# Reshaping a minibinder against a single-stranded DNA-binding protein

The starting design is a 78-residue minibinder, modelled against an ecdysozoan single-stranded DNA-binding protein.

Target sequence: MPKTFLFEALRATSQYTPRVEKSINQVTLLGRVGAEPQKRGSEEHPVVVFSLATHTNSRLTSGEVQQRTEWHRISVFKPLLRDAVYQYMGKGQRVFVQGRLMYGDIVDANGVQRSTTTIVADDVIFLSKSSAAAEPEVESA

Starting design: DDDDEAEEISRALRRQLRWLIGPEVDVEGLRIVAFRLERDDDGRPVLAFYDEDGDEVLRIRQDPEILRAYADALREAL

Modelled complex:
């Protein structure tokens, strides 16, 4: 069969690589930091983790407003970004995050598998001033 | 005694895991005293967790760079 022979000939070349279809993995979030970011790991493999709250409001036909809050776990590995997040980010701060979804699996002793998700930040932009710099100690005094 | 030390190790590792992988995964009932970066039967990287008897009680499959950061963070918790 000519078509089968052509297909096998293409597979025989050591340089043939099927074209990988282009895809997009992008997450964009604007929200408020839930707690102080945490830095963990060694100098070789450090990570900073924080949580970000986003809200969605829906108006029901009754006129009642329903609010949902989603909590996003965000991991920061890029060296300069990680250090800036650890040094400058605080609870309640409004931030913009751009990153990508990373899925993993967790399997317990009974063989039950669960998917896990984390967002790996590629960029974080602080949209509010540092409270320590912008608010002198007048309020605490 | 030795059981108290193992429980302290397990508590430290479980606390660090909650920070790394999130509260949606419940690890509080597990007794974890050791962990290792390994490869599963398909050759994919995993981070495996073991109890005092050497039995695997939890396994995480994830990107290798993330698993290396997790392993380092767990080591620092001890």
């Amino acid at each position: 069969m000519p078509k089968t022979f052509l297909f096998e000939a293409l597979r025989a070349t050591s340089q043939y690589t099927p074209r990988v279809e282009k895809s997009i993995n992008q997450v964009t979030l604007l929200g408020r930091v839930g707690a102080e970011p945490q830095k963990r790991g060694s100098e070789e493999h450090p990570v900073v983790v924080f949580s970000l709250a986003t809200h969605t409001n829906s108006r029901l036909t009754s006129g009642e407003v329903q609010q949902r809050t989603e909590w996003h776990r965000i991991s920061v590995f890029k060296p300069l970004l990680r250090d800036a997040v650890y040094q400058y980010m605080g609870k309640g701060q409004r931030v913009f995050v751009q990153g990508r979804l990373m899925y993993g699996d967790i399997v317990d002793a009974n063989g039950v598998q669960r998917s896990t998700t984390t967002i790996v930040a590629d960029d974080v932009i602080f949209l509010s001033k540092s409270s320590a710099a912008a608010e002198p100690e007048v309020e605490s005094a | 005694d030795d059981d108290d030390e193992a429980e302290e190790i397990s508590r430290a590792l479980r606390r660090q895991l909650r920070w790394l992988i999130g509260p949606e995964v419940d690890v509080e009932g597990l007794r974890i005293v050791a962990f290792r970066l390994e490869r599963d039967d398909d050759g994919r990287p995993v981070l495996a967790f073991y109890d005092e008897d050497g039995d695997e009680v939890l396994r995480i499959r994830q990107d290798p760079e993330i698993l290396r950061a997790y392993a380092d963070a767990l080591r620092e918790a001890l």

The binder's strand 3 runs alongside a target strand, with V57, R59 and R61 making backbone hydrogen bonds to target A109, V107 and D105. Its helix 1 reaches target Q38, R40 and R73, while helix 2 lies across target F77, M102 and the loop from G41 to H45.

All structures and effects on binding described here are computed, not measured. Each round makes replacements in the working design, the best sequence so far, and is compared with it.

## Round 1: A73S

The calculation favors A73S, which enters the working design. Alanine at this helix 2 position rests against target R40. Serine keeps that contact and adds a hydrogen bond to the backbone of target G41, so the likely benefit is a polar link gained for little extra bulk. Binder E65 also comes to touch target F77.

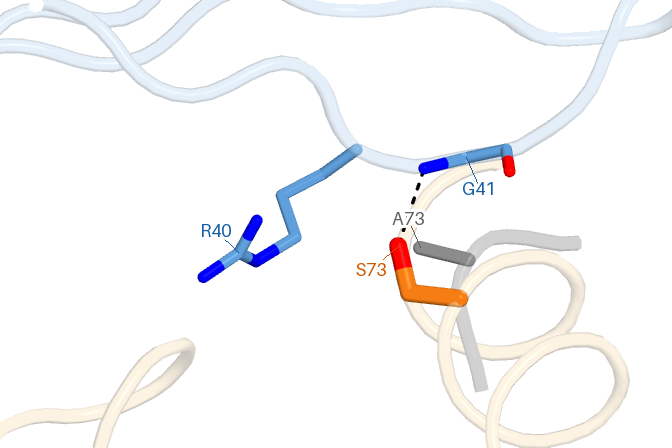
A73S beside target R40 and G41, with the old side chain gray, the new one orange and target residues blue. The close-ups each come from a single predicted structure, whose polar contacts are dashed; the description keeps to bonds found in a majority of the models.

## Round 2: R59L/D72P

R59L/D72P is disfavored and is set aside. In strand 3, leucine keeps the backbone bond to target V107 and also leans against that residue. In helix 2, proline still touches target H45 but loses the aspartate's hydrogen bonds to S42 and H45. The binder shifts, gaining a salt bridge from its E65 to target R100 while its W19 leaves target Q38. The lost hydrogen bonds are a plausible cost, although the paired replacements cannot be separated.

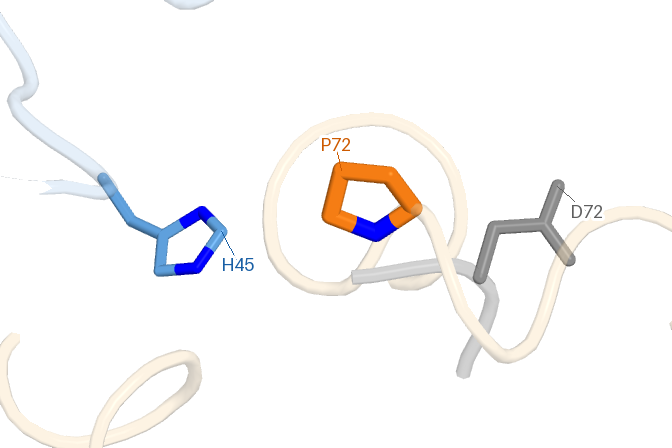
D72P near target H45, with the old binder superimposed on the new pose.

## Round 3: Q16M/D72P

The calculation strongly disfavors Q16M/D72P, and neither replacement is kept. Binder Q16, in helix 1, only grazes target R40 beforehand, whereas D72 is hydrogen-bonded to the target loop. The variant has no reliable placement. Proline may strain helix 2, but it allows a pose in round 2, so methionine may share the blame.

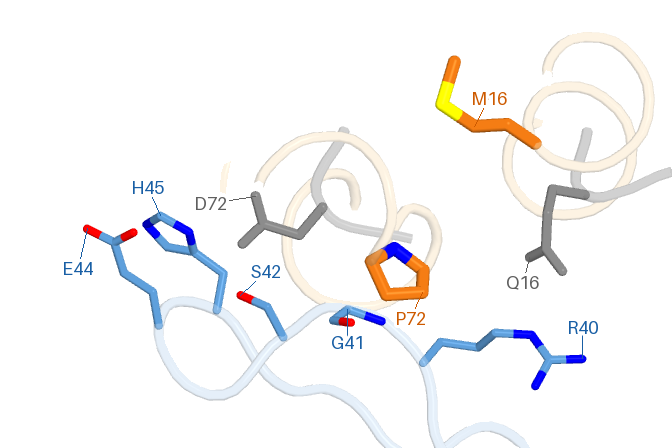
Q16M/D72P, overlaid on the earlier pose, with target R40, G41, S42, E44 and H45.

## Round 4: L58F

L58F makes essentially no difference to the calculation, so leucine stays. Both side chains lie against target I106 from strand 3. This hydrophobic contact appears to accept an aromatic ring without profiting from it.

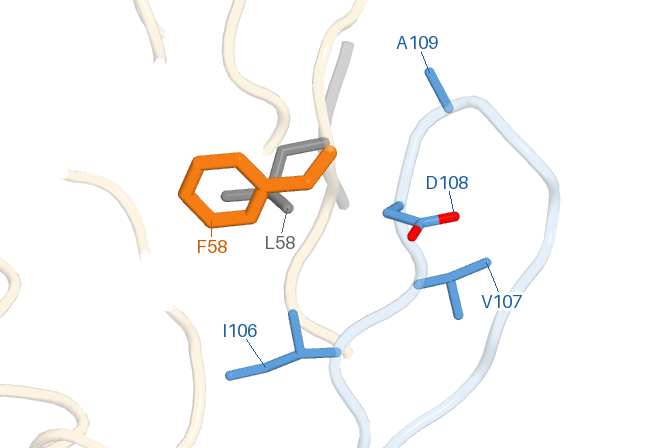
L58F beside target I106, V107, D108 and A109.

## Round 5: R59V

R59V is neither favored nor disfavored and is not adopted. This strand 3 position binds target V107 through its backbone, which valine does equally well, probably explaining the tolerance. Binder R61 loses a hydrogen bond to target Q113 at no evident cost.

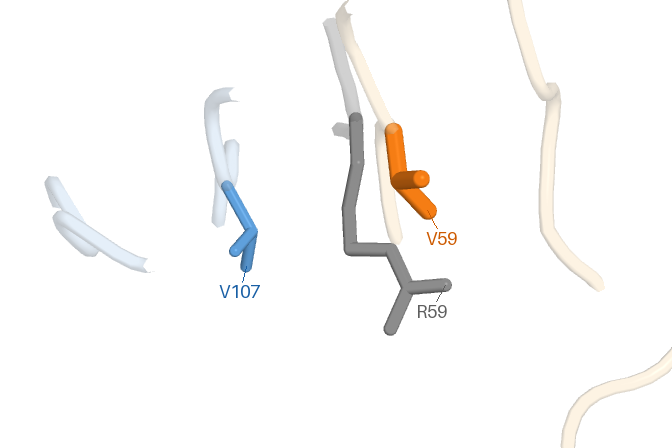
R59V opposite target V107.

## Round 6: R68E

The calculation is indifferent to R68E, and the working design stands. Arginine and glutamate both reach from helix 2 to target H45, which suggests that this contact depends little on charge.

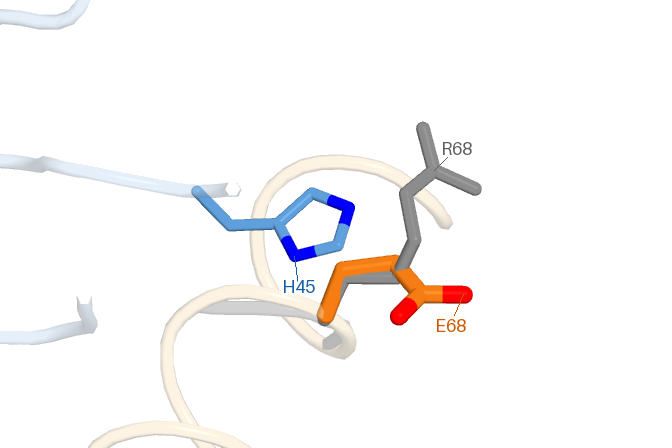
R68E next to target H45.

## Round 7: I60H/Q62I

I60H/Q62I is heavily disfavored and is dropped. Binder I60, in strand 3, sits against target I106, and Q62, in the following loop, brushes target M102 to G104, T116 and T118. With both replaced, the binder cannot be positioned with confidence. A polar ring may suit I106 poorly, or isoleucine may disturb the loop; the result does not say which.

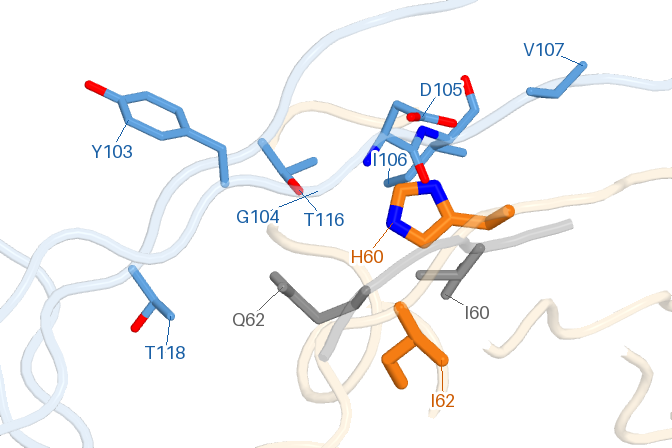
I60H/Q62I, superimposed on the earlier pose, with target Y103 to V107, T116 and T118.

## Round 8: D72N

Although chemically modest, D72N is strongly disfavored by the calculation, and aspartate stays. Binder D72 hydrogen-bonds to target S42 and H45, but asparagine yields no dependable pose. An amide has almost the shape of a carboxylate, yet lacks its charge and swaps an acceptor oxygen for a donor group. The loop therefore seems to need the carboxylate, despite the like charge of target E44 nearby.

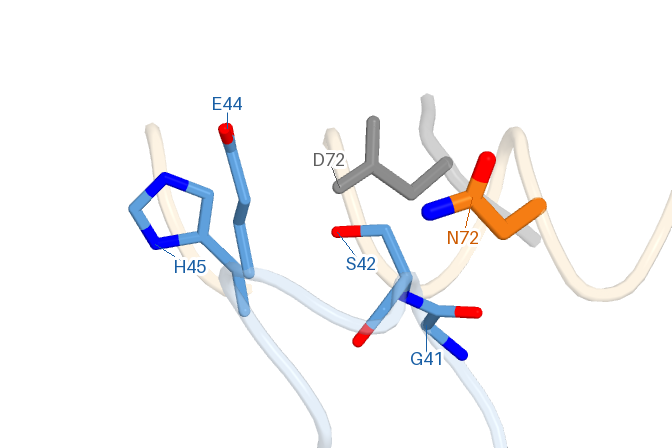
D72N beside target G41, S42, E44 and H45.

## Round 9: L20A/D72F

L20A/D72F is also sharply disfavored and is discarded. Binder L20, in helix 1, has only glancing contact with target R40 and R73, and the variant's placement is too uncertain to read new contacts. Phenylalanine cannot reproduce the hydrogen bonds of D72, which fits round 8, though the alanine may contribute.

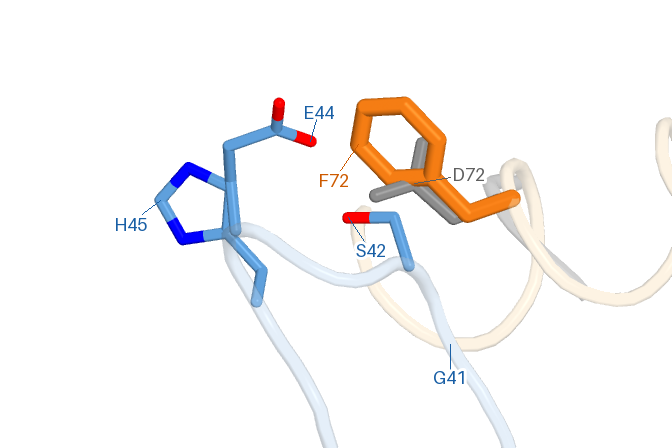
D72F with target G41, S42, E44 and H45.

## Round 10: S73A/E76A

The calculation disfavors S73A/E76A, so both helix 2 residues remain as they are. Position 76 merely skims target G41 and S42 with either side chain. Alanine at binder position 73 still touches target R40 but gives up the hydrogen bond to G41. Since this reverses round 1, the missing hydroxyl is the likelier cause.

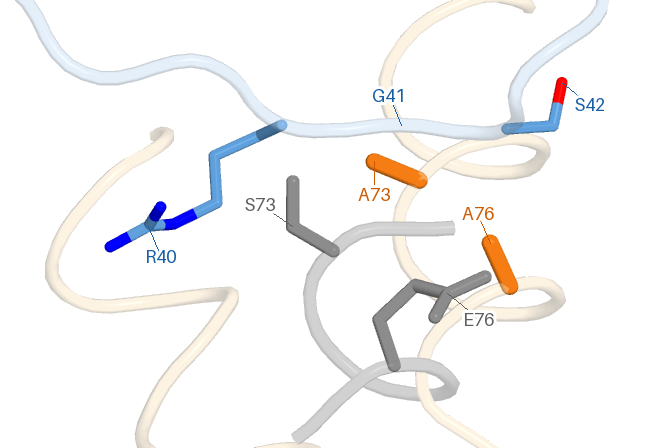
S73A/E76A near target R40, G41 and S42.

## Round 11: D26P

D26P is favored by the calculation and joins S73 in the working design. The aspartate, in the loop after helix 1, has no consistent partner on the target. Proline settles against target I106 and R114. Its ring offers nonpolar surface and restricts the backbone, so it may both extend the interface and steady the loop.

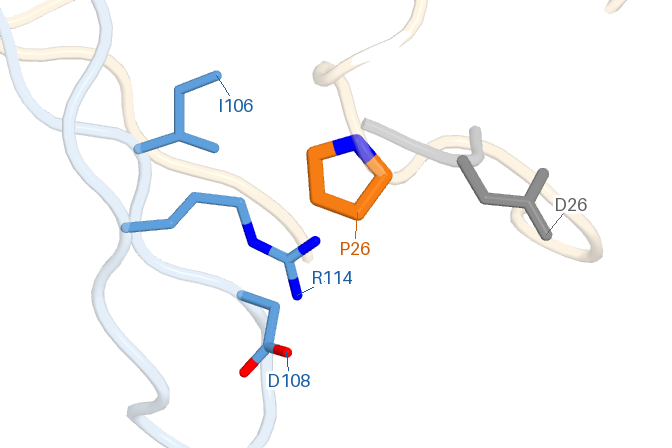
D26P beside target I106, D108 and R114.

## Round 12: W19N

The calculation strongly disfavors W19N, and tryptophan is retained. From helix 1, W19 covers target Q38, R40 and V49 and forms a hydrogen bond involving backbone with target R73. Asparagine keeps only a faint contact with R40. A small amide presumably cannot fill the space occupied by the broad indole ring.

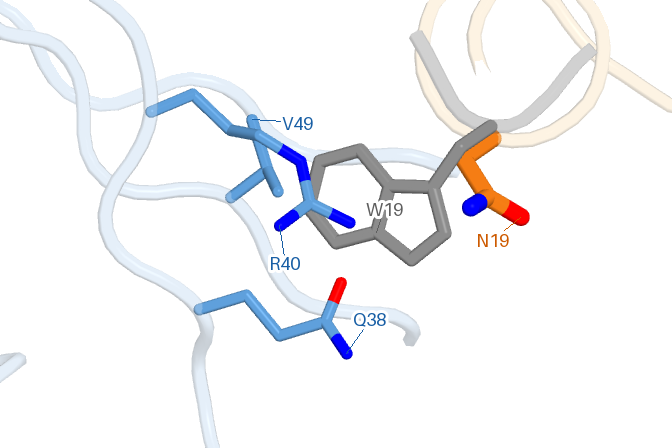
W19N with target Q38, R40 and V49.

## Round 13: R68K/D72T

R68K/D72T is heavily disfavored and goes no further. Both original helix 2 residues meet target H45, and the variant finds no trustworthy pose. Because binder position 68 tolerates even a charge reversal, suspicion falls on threonine, which is shorter than aspartate and lacks its carboxylate.

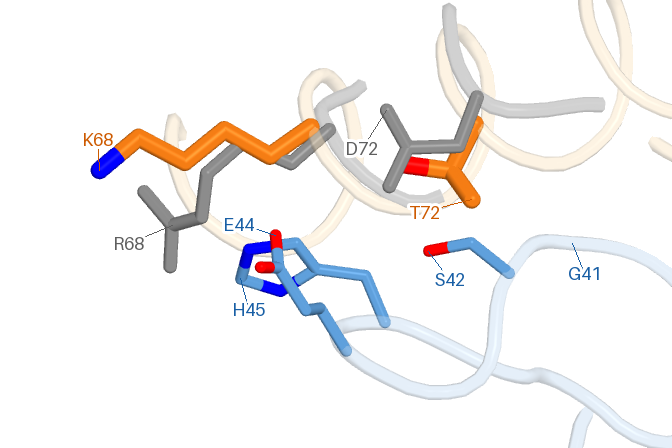
R68K/D72T near target G41, S42, E44 and H45.

## Round 14: L20F/I66M

L20F/I66M is disfavored by the calculation and is not carried forward. Methionine in helix 2 keeps isoleucine's contacts with target F77 and M102 and also reaches T118. In helix 1, however, phenylalanine loses the contact that leucine now makes with target R40 and only grazes R73. Binder W19 leaves target Q38, and binder P26 leaves target I106 and R114. These losses seem to outweigh the gain, though neither replacement is tested alone.

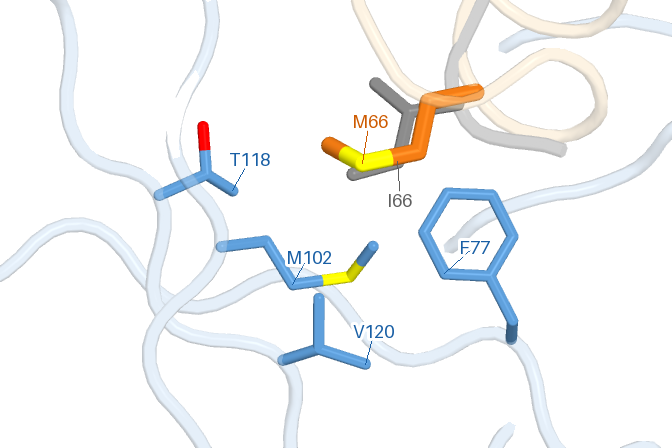
I66M among target F77, M102, T118 and V120.

## Round 15: Q16E/I21L

The calculation favors Q16E/I21L, and both helix 1 replacements pass into the working design. Where glutamine only skims target R40, glutamate lies against it and forms a salt bridge. Leucine trades isoleucine's contact with target T116 for light touches on R73 and I106, while binder L20 loses its contact with R40. The new charge pair is the most plausible source of the gain, but its effect is not isolated.

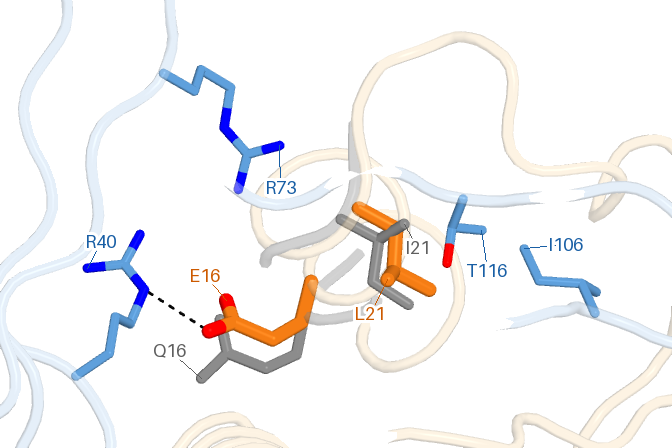
Q16E/I21L with target R40, R73, I106 and T116.

## Round 16: L21F/L58G

L21F/L58G is strongly disfavored, leaving the working design unchanged. Phenylalanine in helix 1 loses even leucine's light contacts. Glycine in strand 3 gives up target I106 and only brushes V107 to A109. Binder I60 gains contact with I106 and binder A69 with target H45, apparently without compensating. Glycine may both uncover hydrophobic surface and loosen the strand, though phenylalanine could also be costly.

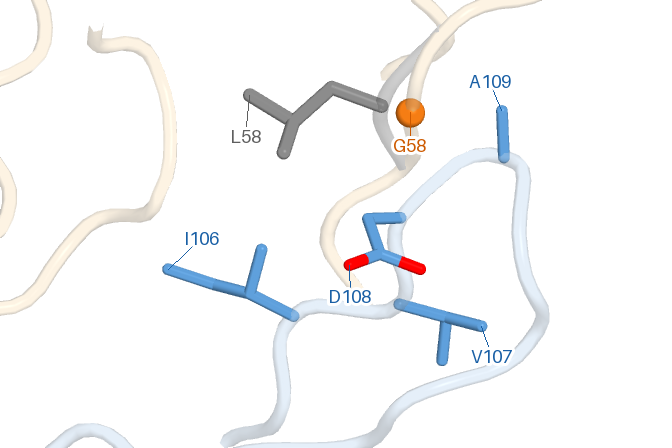
L58G beside target I106, V107, D108 and A109.

## Round 17: R68E

Tried in the updated working design, R68E again leaves the calculation about level and is not kept. Glutamate preserves the contact with target H45. Binder D72 gains close contact with that histidine and binder E24 loses a backbone hydrogen bond to target R114, with no clear net effect.

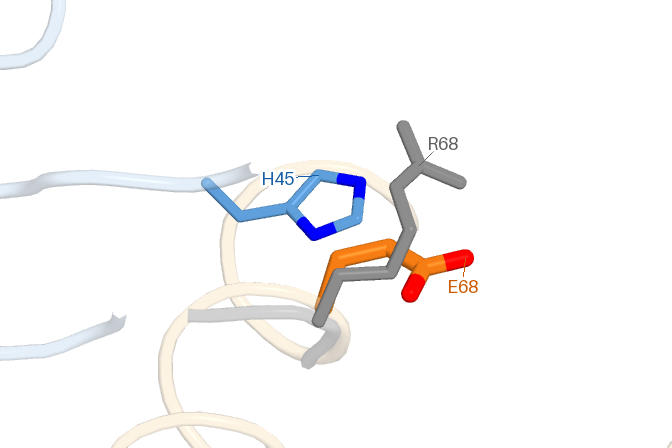
R68E alongside target H45.

## Round 18: E24A/A69V

The calculation shows no real preference for E24A/A69V, so the working design stands. In the loop, alanine loses the backbone hydrogen bond to target R114. In helix 2, valine adds target H45 to alanine's contacts with V47 and F77, while binder E65 leaves target F77 and binder S73 leaves target R40. These changes may cancel, or each may matter little.

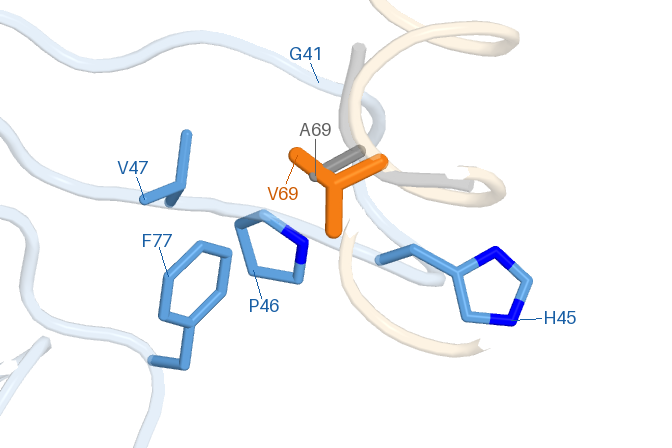
A69V near target G41, H45, P46, V47 and F77.

## The final design

The best design is the one reached in round 15, carrying Q16E/I21L/D26P/A73S. The calculation favors it greatly over the start and models its interface with confidence.

Final design: DDDDEAEEISRALRRELRWLLGPEVPVEGLRIVAFRLERDDDGRPVLAFYDEDGDEVLRIRQDPEILRAYADSLREAL

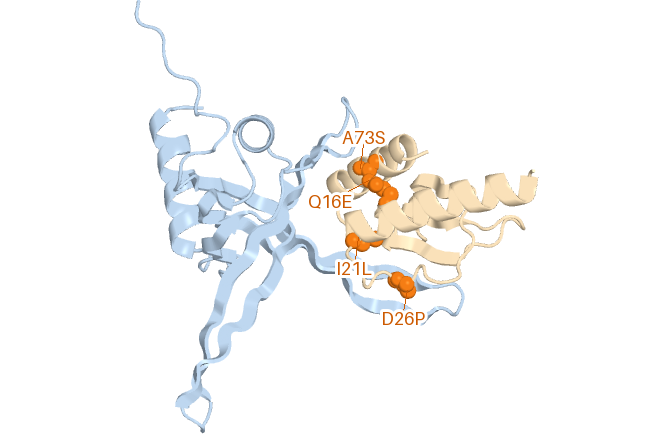
The final complex, with the target pale blue, the binder pale orange and side chains that differ from the start as orange spheres.

## What this target wants from a binder

The predictions favor a binder that pairs its strand backbone with target D105, V107 and A109. Hydrophobic groups gather around target I106: binder V25, P26 and L58, with phenylalanine also tolerated at 58. Binder R61 adds a salt bridge to target D105.

On helix 1, the predictions favor a large aromatic residue at position 19, over target Q38, R40 and V49. They also favor glutamate at 16, facing R40, at least together with leucine at 21. On helix 2, they favor aspartate at 72 for target S42 and H45, and a small hydroxyl-bearing side chain at 73 for the G41 backbone. Binder I66 and A69 supply nonpolar contact around target F77, while positions 59 and 68 appear permissive.

The clearest things to avoid are removing the carboxylate at binder position 72, which is disfavored in every variant tried, and replacing W19 with a small polar residue. Glycine at 58, histidine at 60, isoleucine at 62 and phenylalanine at 20 or 21 also warrant caution, although each is tested only alongside another replacement.